# Mutating an antibody Fv against a Devosia DUF2442 protein

The target was a DUF2442 domain-containing protein from an unclassified Devosia.

Target sequence: MSTTTKTGSRAIDVRFGTATLEVKLEDGRELIAPLTRYPRLRDGPPAARLNWRFTEGGTGLRWPDLDVDISVAELE

Starting Fv, numbered sequentially along each chain: VH: EVQLVQSGAEVKKPGASVKVSCKASGYTFTEYAISWVRQAPGQRLEWMGYINPDSGETKYNEKFTGRVTITRDTSASTAYMELSSLRSEDTAVYYCARRDLKGGGSRYLIFGYWGQGTLVTVSS VL: DIQMTQSPSSLSASVGDRVTITCRASQDISLYLNWYQQKPGKAPKLLLYYTSGLQSGVPSRFSGSGSGTDYTLTISSLQPEDFATYFCQQYDRLPTTFGGGTKVEIK

Predicted complex (target, then binder):
Amino acid sequence: MSTTTKTGSRAIDVRFGTATLEVKLEDGRELIAPLTRYPRLRDGPPAARLNWRFTEGGTGLRWPDLDVDISVAELE
Amino acid sequence: EVQLVQSGAEVKKPGASVKVSCKASGYTFTEYAISWVRQAPGQRLEWMGYINPDSGETKYNEKFTGRVTITRDTSASTAYMELSSLRSEDTAVYYCARRDLKGGGSRYLIFGYWGQGTLVTVSS
Amino acid sequence: DIQMTQSPSSLSASVGDRVTITCRASQDISLYLNWYQQKPGKAPKLLLYYTSGLQSGVPSRFSGSGSGTDYTLTISSLQPEDFATYFCQQYDRLPTTFGGGTKVEIK
Repeated sequence: MSTTTKTGSRAIDVRFGTATLEVKLEDGRELIAPLTRYPRLRDGPPAARLNWRFTEGGTGLRWPDLDVDISVAELE
Repeated sequence: EVQLVQSGAEVKKPGASVKVSCKASGYTFTEYAISWVRQAPGQRLEWMGYINPDSGETKYNEKFTGRVTITRDTSASTAYMELSSLRSEDTAVYYCARRDLKGGGSRYLIFGYWGQGTLVTVSS
Repeated sequence: DIQMTQSPSSLSASVGDRVTITCRASQDISLYLNWYQQKPGKAPKLLLYYTSGLQSGVPSRFSGSGSGTDYTLTISSLQPEDFATYFCQQYDRLPTTFGGGTKVEIK
């Protein structure tokens, strides 16, 4: 069991900006990464980009159609 | 086959309340958010709010804050919208609409399924 | 709230014509835009989502494009069943908001 002091590391929303992946956390923080880090997300068709889900109770994100897995930790 | 079947037309006087039902079938009710959207005659669609049927969590358009209440009965697979303190400008067709996405964030208000609409007429 | 402005408000066209309808948002909505068709007395029908994603069962003559604040719906070859009013909807910010509609009349 983790004893981390970072509450709200769980993702609650994902937004694609023009060139960014934007992930909102339960604690109110927003993590932003350039889409250049995730070319399959950047270049994916609309259906595939919107078809994502929370994994690991919100500490992970998955795009099954693009075979992309992103941990919240890797964005921090 | 996904279906959303709404209660029948209502005629109300100003100051009254109306409660419209939306019975869902053909899918797992708790997996998809339900929104309420209205359309006054000759006017654009106007989103009123949604409910997540699993948790009961709601979000409302602030235009209707204090007057709209969205609820659900999971055992009946039914969502409800109640609008109080009715005015003549509330005369409209009221639709329930299901969001297409079952996972992900609540922002993805993509309405692939709609009820048939319920006309509410408010007149003195 | 994000205002959605559609143009034109109405148009008349012949079967086979290419029809383009535009929608402008009052701020950048980052592709979070849907298009709906509505016929008199009926609920809206989703055509396109996320600007260009074609909803299942919708004919491929419907397409969408755009970015930022400016978005278009194109019907490549108008059919008699396409007589309807068309709406855009932004869902980047709550409240989600709709355009005023474009009525397409078939000659």

All structures here were computed rather than measured, as was every gain, loss or tie in binding.

1. The first mutant changed VH arginine 107 to asparagine and VL serine 52 to methionine. Arg107, in CDR-H3, had formed a salt bridge with target Asp13 and lain against Arg15, while Ser52 grazed target Pro46. The mutant ranked worse than its parent, the starting Fv. Met52 rested on Pro46, but the salt bridge was gone and CDR-H3 apparently rearranged: VH Gly105 and Ser106 gained hydrogen bonds while VH Tyr108 lost its own.

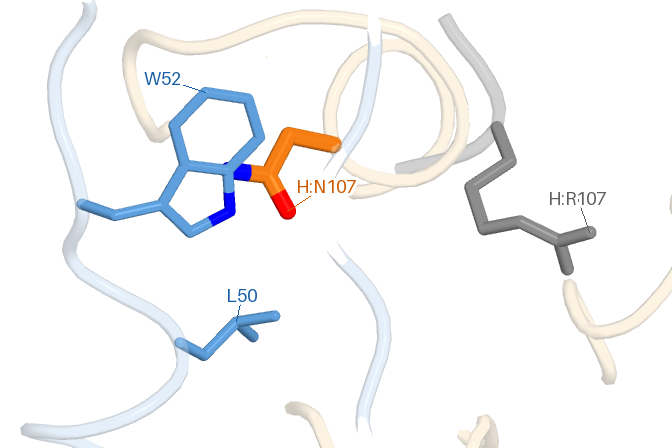
VH arginine 107 to asparagine near target Leu50 and Trp52, with the old binder laid onto the new pose (old side chain gray, new orange, target residues blue). Dashes in these pictures mark polar contacts in a single prediction; the text goes by what most predictions agree on, which may be fewer bonds.

2. Next came VH arginine 107 to lysine, at the same salt bridge, with VL tyrosine 50 to glutamine. That CDR-L2 tyrosine had covered target Pro46 and Leu50 and hydrogen-bonded to Arg49. Predicted binding was far weaker, and the Fv could not be placed reliably. Since lysine keeps the charge, the missing ring was the likelier cause, though neither replacement was isolated.

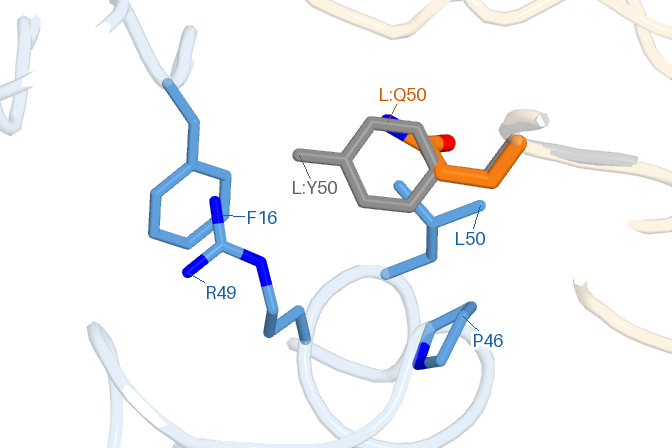
VL tyrosine 50 to glutamine, laid onto the parent's pose, with target Phe16, Pro46, Arg49 and Leu50.

3. VH glycine 105 to asparagine was paired with VL tyrosine 91 to tryptophan. The glycine had only skimmed target Ile12, Asp13 and Trp52, and the tyrosine had just reached target Leu50. This mutant outperformed the parent in silico and replaced it. Asn105 hydrogen-bonded to Asp13 and the Ile12 backbone, Trp91 settled against Leu50, and VH Arg107 no longer crowded the like-charged target Arg15. Either the polar anchor or the larger hydrophobic surface could have helped.

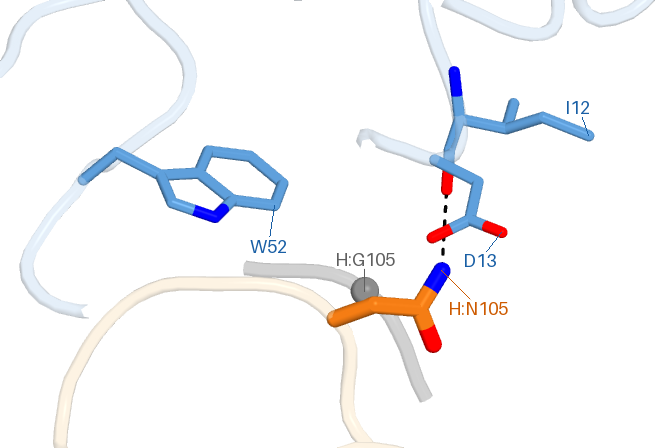
VH glycine 105 to asparagine, with target Ile12, Asp13 and Trp52.

4. VH lysine 102 to leucine altered a CDR-H3 residue with no stable target contact. Predicted affinity was higher, making this the new parent. Leucine had no stable contact either, so the contacts did not explain the gain.

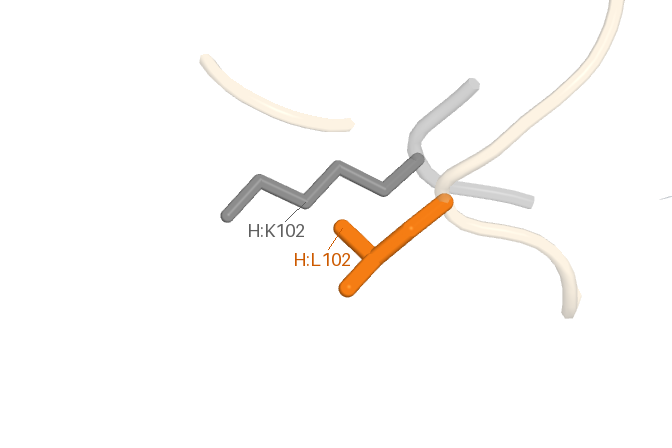
VH lysine 102 to leucine, with no target residue near enough to draw.

5. VH arginine 107 to asparagine returned on its own, at the salt bridge to target Asp13. The mutant ranked far worse. Asn107 held no lasting contact, and VH Asn105 and Tyr108 lost their bonds to the target backbone. The long, positive side chain probably helped hold the whole loop in place.

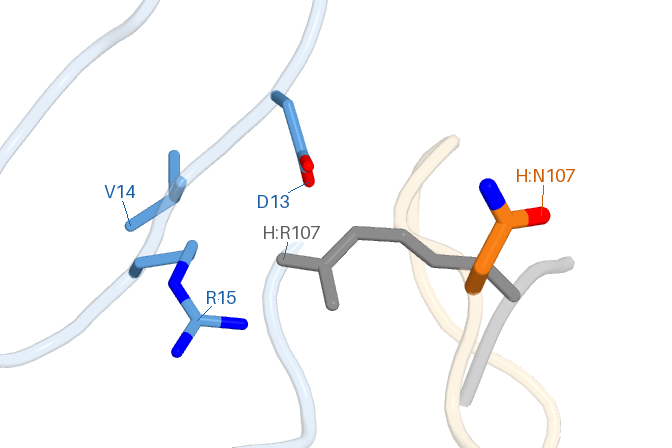
VH arginine 107 to asparagine, with target Asp13, Val14 and Arg15.

6. This mutant combined VH tyrosine 108 to phenylalanine with VL serine 52 to aspartate. Tyr108 had leaned on target Leu50 and Trp52, hydrogen-bonding to Trp52 and the Val14 backbone; Ser52 had brushed target Pro46. It underperformed badly in silico. Phe108 kept the packing without the hydrogen bonds, and Asp52 still only brushed Pro46. A bulky ring lacking its polar partners may have fitted poorly, or the new charge may have been costly.

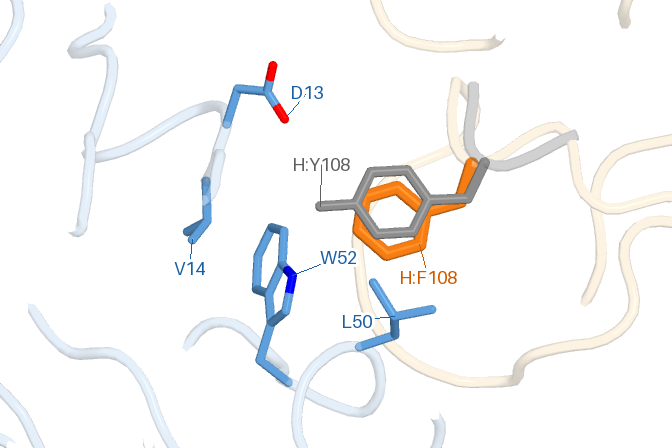
VH tyrosine 108 to phenylalanine, with target Asp13, Val14, Leu50 and Trp52.

7. VL serine 30 to histidine accompanied VL tyrosine 50 to tryptophan. The serine had hydrogen-bonded to the target Phe16 backbone, and the tyrosine had lain across the helix at target Pro46, Arg49 and Leu50. Predicted binding was much weaker. His30 touched target Arg15 and Trp50 additionally reached Phe16, but their hydrogen bonds to Phe16 and Arg49 vanished, as did VH Asn105's to target Ile12. Extra bulk seemed a poor trade for those bonds.

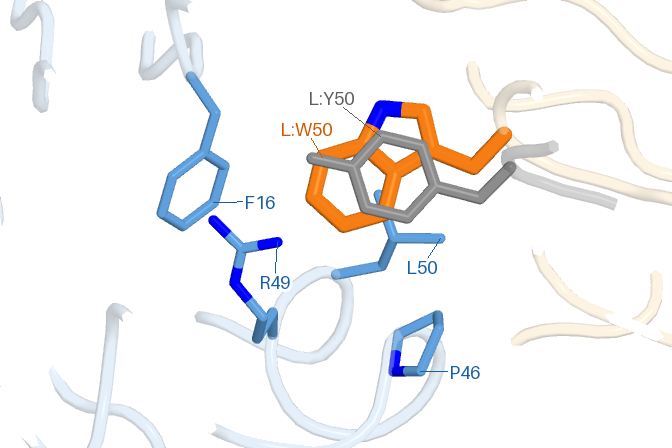
VL tyrosine 50 to tryptophan, with target Phe16, Pro46, Arg49 and Leu50.

8. VH asparagine 52 to aspartate was combined with VH tyrosine 108 to threonine. Asn52, in CDR-H2, had no consistent contact, whereas Tyr108 engaged target Val14, Leu50 and Trp52. The mutant ranked better and became the parent. Neither new residue touched the target steadily, so their contacts offered no explanation. In this design, VH Leu101 met target Leu50, and the backbones of VH Gly103 and Gly104 bonded to target Asn51 and Trp52. Perhaps a smaller residue at 108 let the loop sit more comfortably, although Asp52 may have contributed.

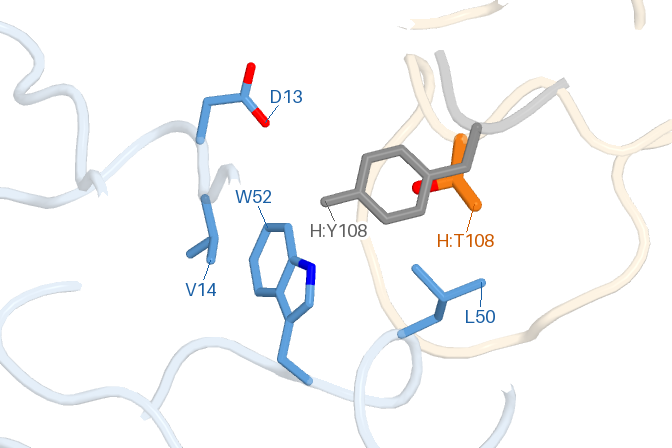
VH tyrosine 108 to threonine, with target Asp13, Val14, Leu50 and Trp52.

9. The next replacements were VH leucine 101 to glutamate and VL aspartate 92 to asparagine. Leu101 had rested against target Leu50, and Asp92, in CDR-L3, had formed a salt bridge with target Arg15. Predicted affinity was far lower. Asn92 managed only neutral hydrogen bonds to Arg15, Glu101 disengaged, and VH residues 103 to 105 lost bonds to the target. Both the missing charge pair and an acid beside a hydrophobic patch were plausible causes.

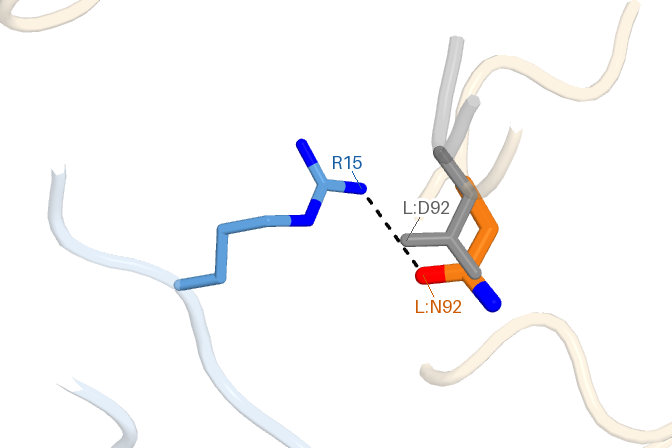
VL aspartate 92 to asparagine, with target Arg15.

10. VH isoleucine 110 to leucine came with VL tyrosine 32 to isoleucine. Ile110 had lightly touched target Leu50, while Tyr32, in CDR-L1, lay along target Arg15 and hydrogen-bonded to the Phe16 backbone. The pair ranked far worse, yielding no trustworthy pose. Losing the tyrosine's ring and hydroxyl was the more drastic change and the likelier cause.

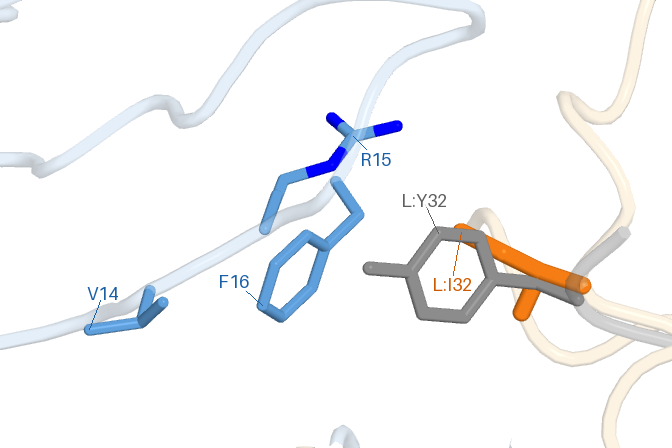
VL tyrosine 32 to isoleucine, with target Val14, Arg15 and Phe16.

11. VL tyrosine 50 to glutamate was a single replacement facing target Pro46, Arg49 and Leu50. Predicted binding was far weaker, with no dependable placement of the Fv. Although an acid could pair with Arg49, the site apparently wanted tyrosine's particular combination of flat ring and hydroxyl, which glutamine and tryptophan also lacked.

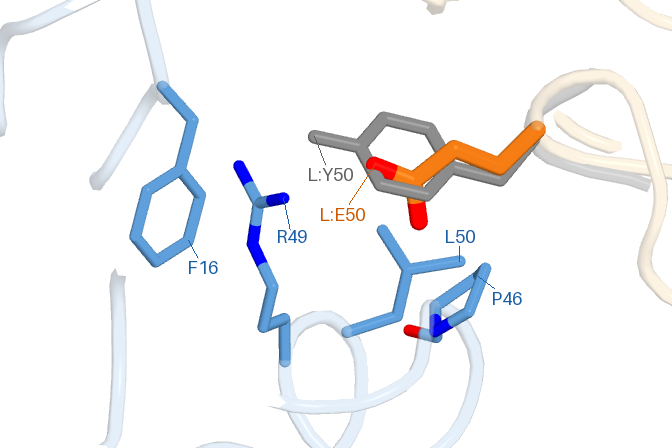
VL tyrosine 50 to glutamate, with target Phe16, Pro46, Arg49 and Leu50.

12. This mutant changed VL tyrosine 49 to tryptophan and VL aspartate 92 to tryptophan. Tyr49, a framework residue, had covered target Pro46, Ala47 and Leu50; Asp92 had paired with target Arg15. It underperformed by a wide margin in silico. Trp49 kept the same neighbors and Trp92 spread over target Arg15, Phe16 and Gly17, but the salt bridge disappeared, along with hydrogen bonds from VH Gly104 and Asn105. The larger rings may have displaced the Fv.

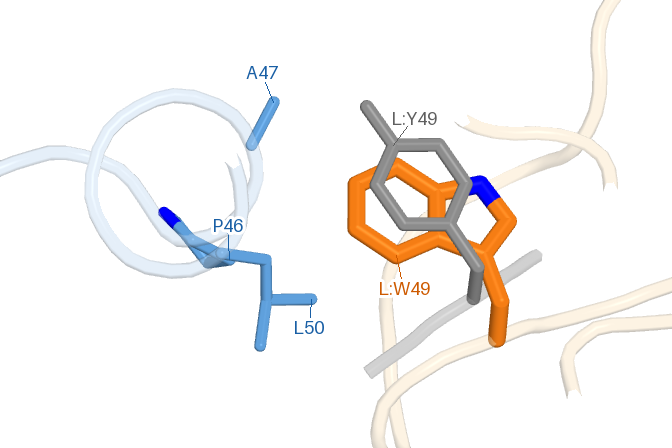
VL tyrosine 49 to tryptophan, with target Pro46, Ala47 and Leu50.

13. VL aspartate 28 to asparagine joined VL aspartate 92 to threonine. Asp28 had grazed target Thr18, and Asp92 had supplied the countercharge to target Arg15. Predicted affinity was lower. Asn28 stayed peripheral, Thr92 hydrogen-bonded to Arg15, and VL Ser30 lost its bond to target Phe16. Again, a neutral residue at 92 seemed an inadequate substitute for the acid.

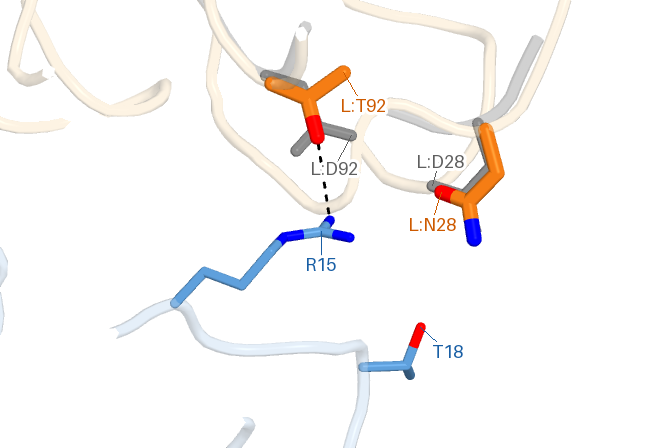
VL aspartate 92 to threonine and aspartate 28 to asparagine, with target Arg15 and Thr18.

14. VH glycine 103 to alanine was tested with VL tyrosine 49 to leucine. The glycine's backbone had bonded to target Asn51, and the tyrosine had spanned target Pro46, Ala47 and Leu50. The mutant ranked much worse. Leu49 reached only Pro46, Ala103 made no stable contact, and CDR-H3 exchanged its bonds to target Ile12, Asp13 and Trp52 for contacts around Leu50 and Asn51. The loop may have needed glycine's flexibility, or the helix a broader cover.

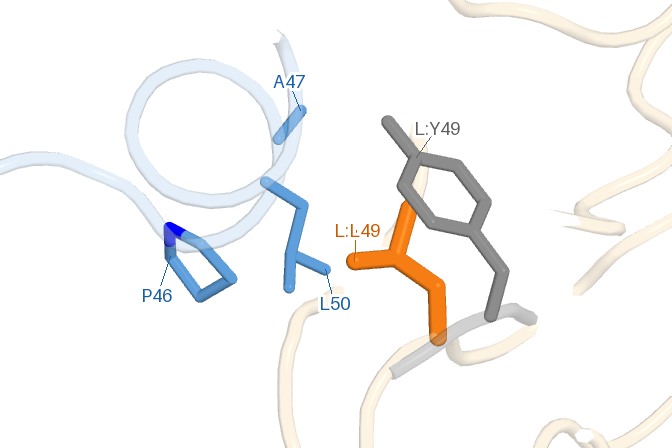
VL tyrosine 49 to leucine, with target Pro46, Ala47 and Leu50.

15. VL tyrosine 32 to leucine changed only the residue contacting target Arg15 and the Phe16 backbone. Predicted binding was far weaker, and the pose became uncertain. Like isoleucine, leucine offers neither an aromatic face for arginine nor a hydroxyl for the backbone, which probably explained the loss.

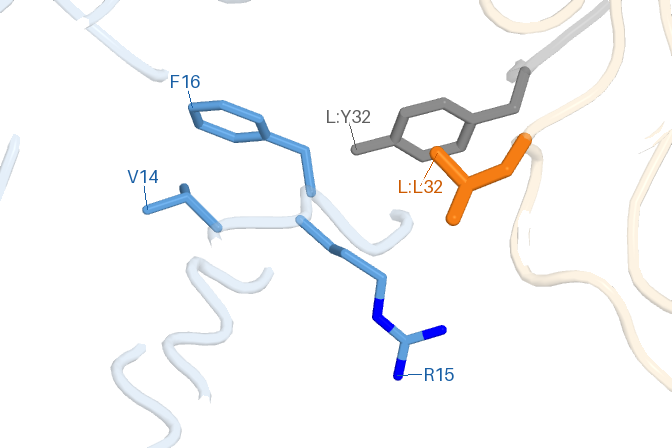
VL tyrosine 32 to leucine, with target Val14, Arg15 and Phe16.

Mutant 8 was the best overall, ranking far better than the starting Fv, with a confidently predicted interface. It carried VH Asp52, Leu102, Asn105 and Thr108, plus VL Trp91.

Final Fv: VH: EVQLVQSGAEVKKPGASVKVSCKASGYTFTEYAISWVRQAPGQRLEWMGYIDPDSGETKYNEKFTGRVTITRDTSASTAYMELSSLRSEDTAVYYCARRDLLGGNSRTLIFGYWGQGTLVTVSS VL: DIQMTQSPSSLSASVGDRVTITCRASQDISLYLNWYQQKPGKAPKLLLYYTSGLQSGVPSRFSGSGSGTDYTLTISSLQPEDFATYFCQQWDRLPTTFGGGTKVEIK

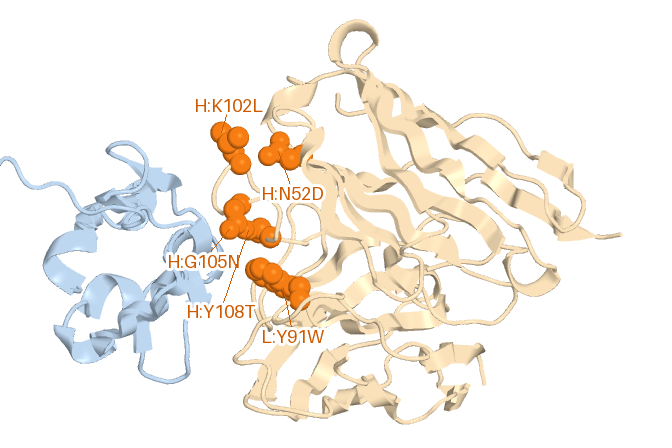
The final complex, with the target pale blue, the binder pale orange and side chains that differ from the start as orange spheres.

Along the target's strand, the predictions favor complementary charges and hydrogen bonds: VH Arg107 for Asp13, VH Asn105 for Ile12 and Asp13, VL Asp92 for Arg15, and VL Tyr32 and Ser30 for the Phe16 backbone. Over the target's helix, they favor tyrosines at VL 49 and 50, with hydrophobic VL Trp91 and VH Leu101 around Leu50. VH glycines 103 and 104 supply backbone bonds to target Asn51 and Trp52, and VH 108 needs no aromatic ring.

The predictions argue against neutralizing either salt bridge, replacing those three VL tyrosines, or adding bulk at the expense of hydrogen bonds. The clearest evidence concerns VH Arg107, VL Tyr32 and VL Tyr50, each replaced alone; most other preferences are inferred from paired replacements.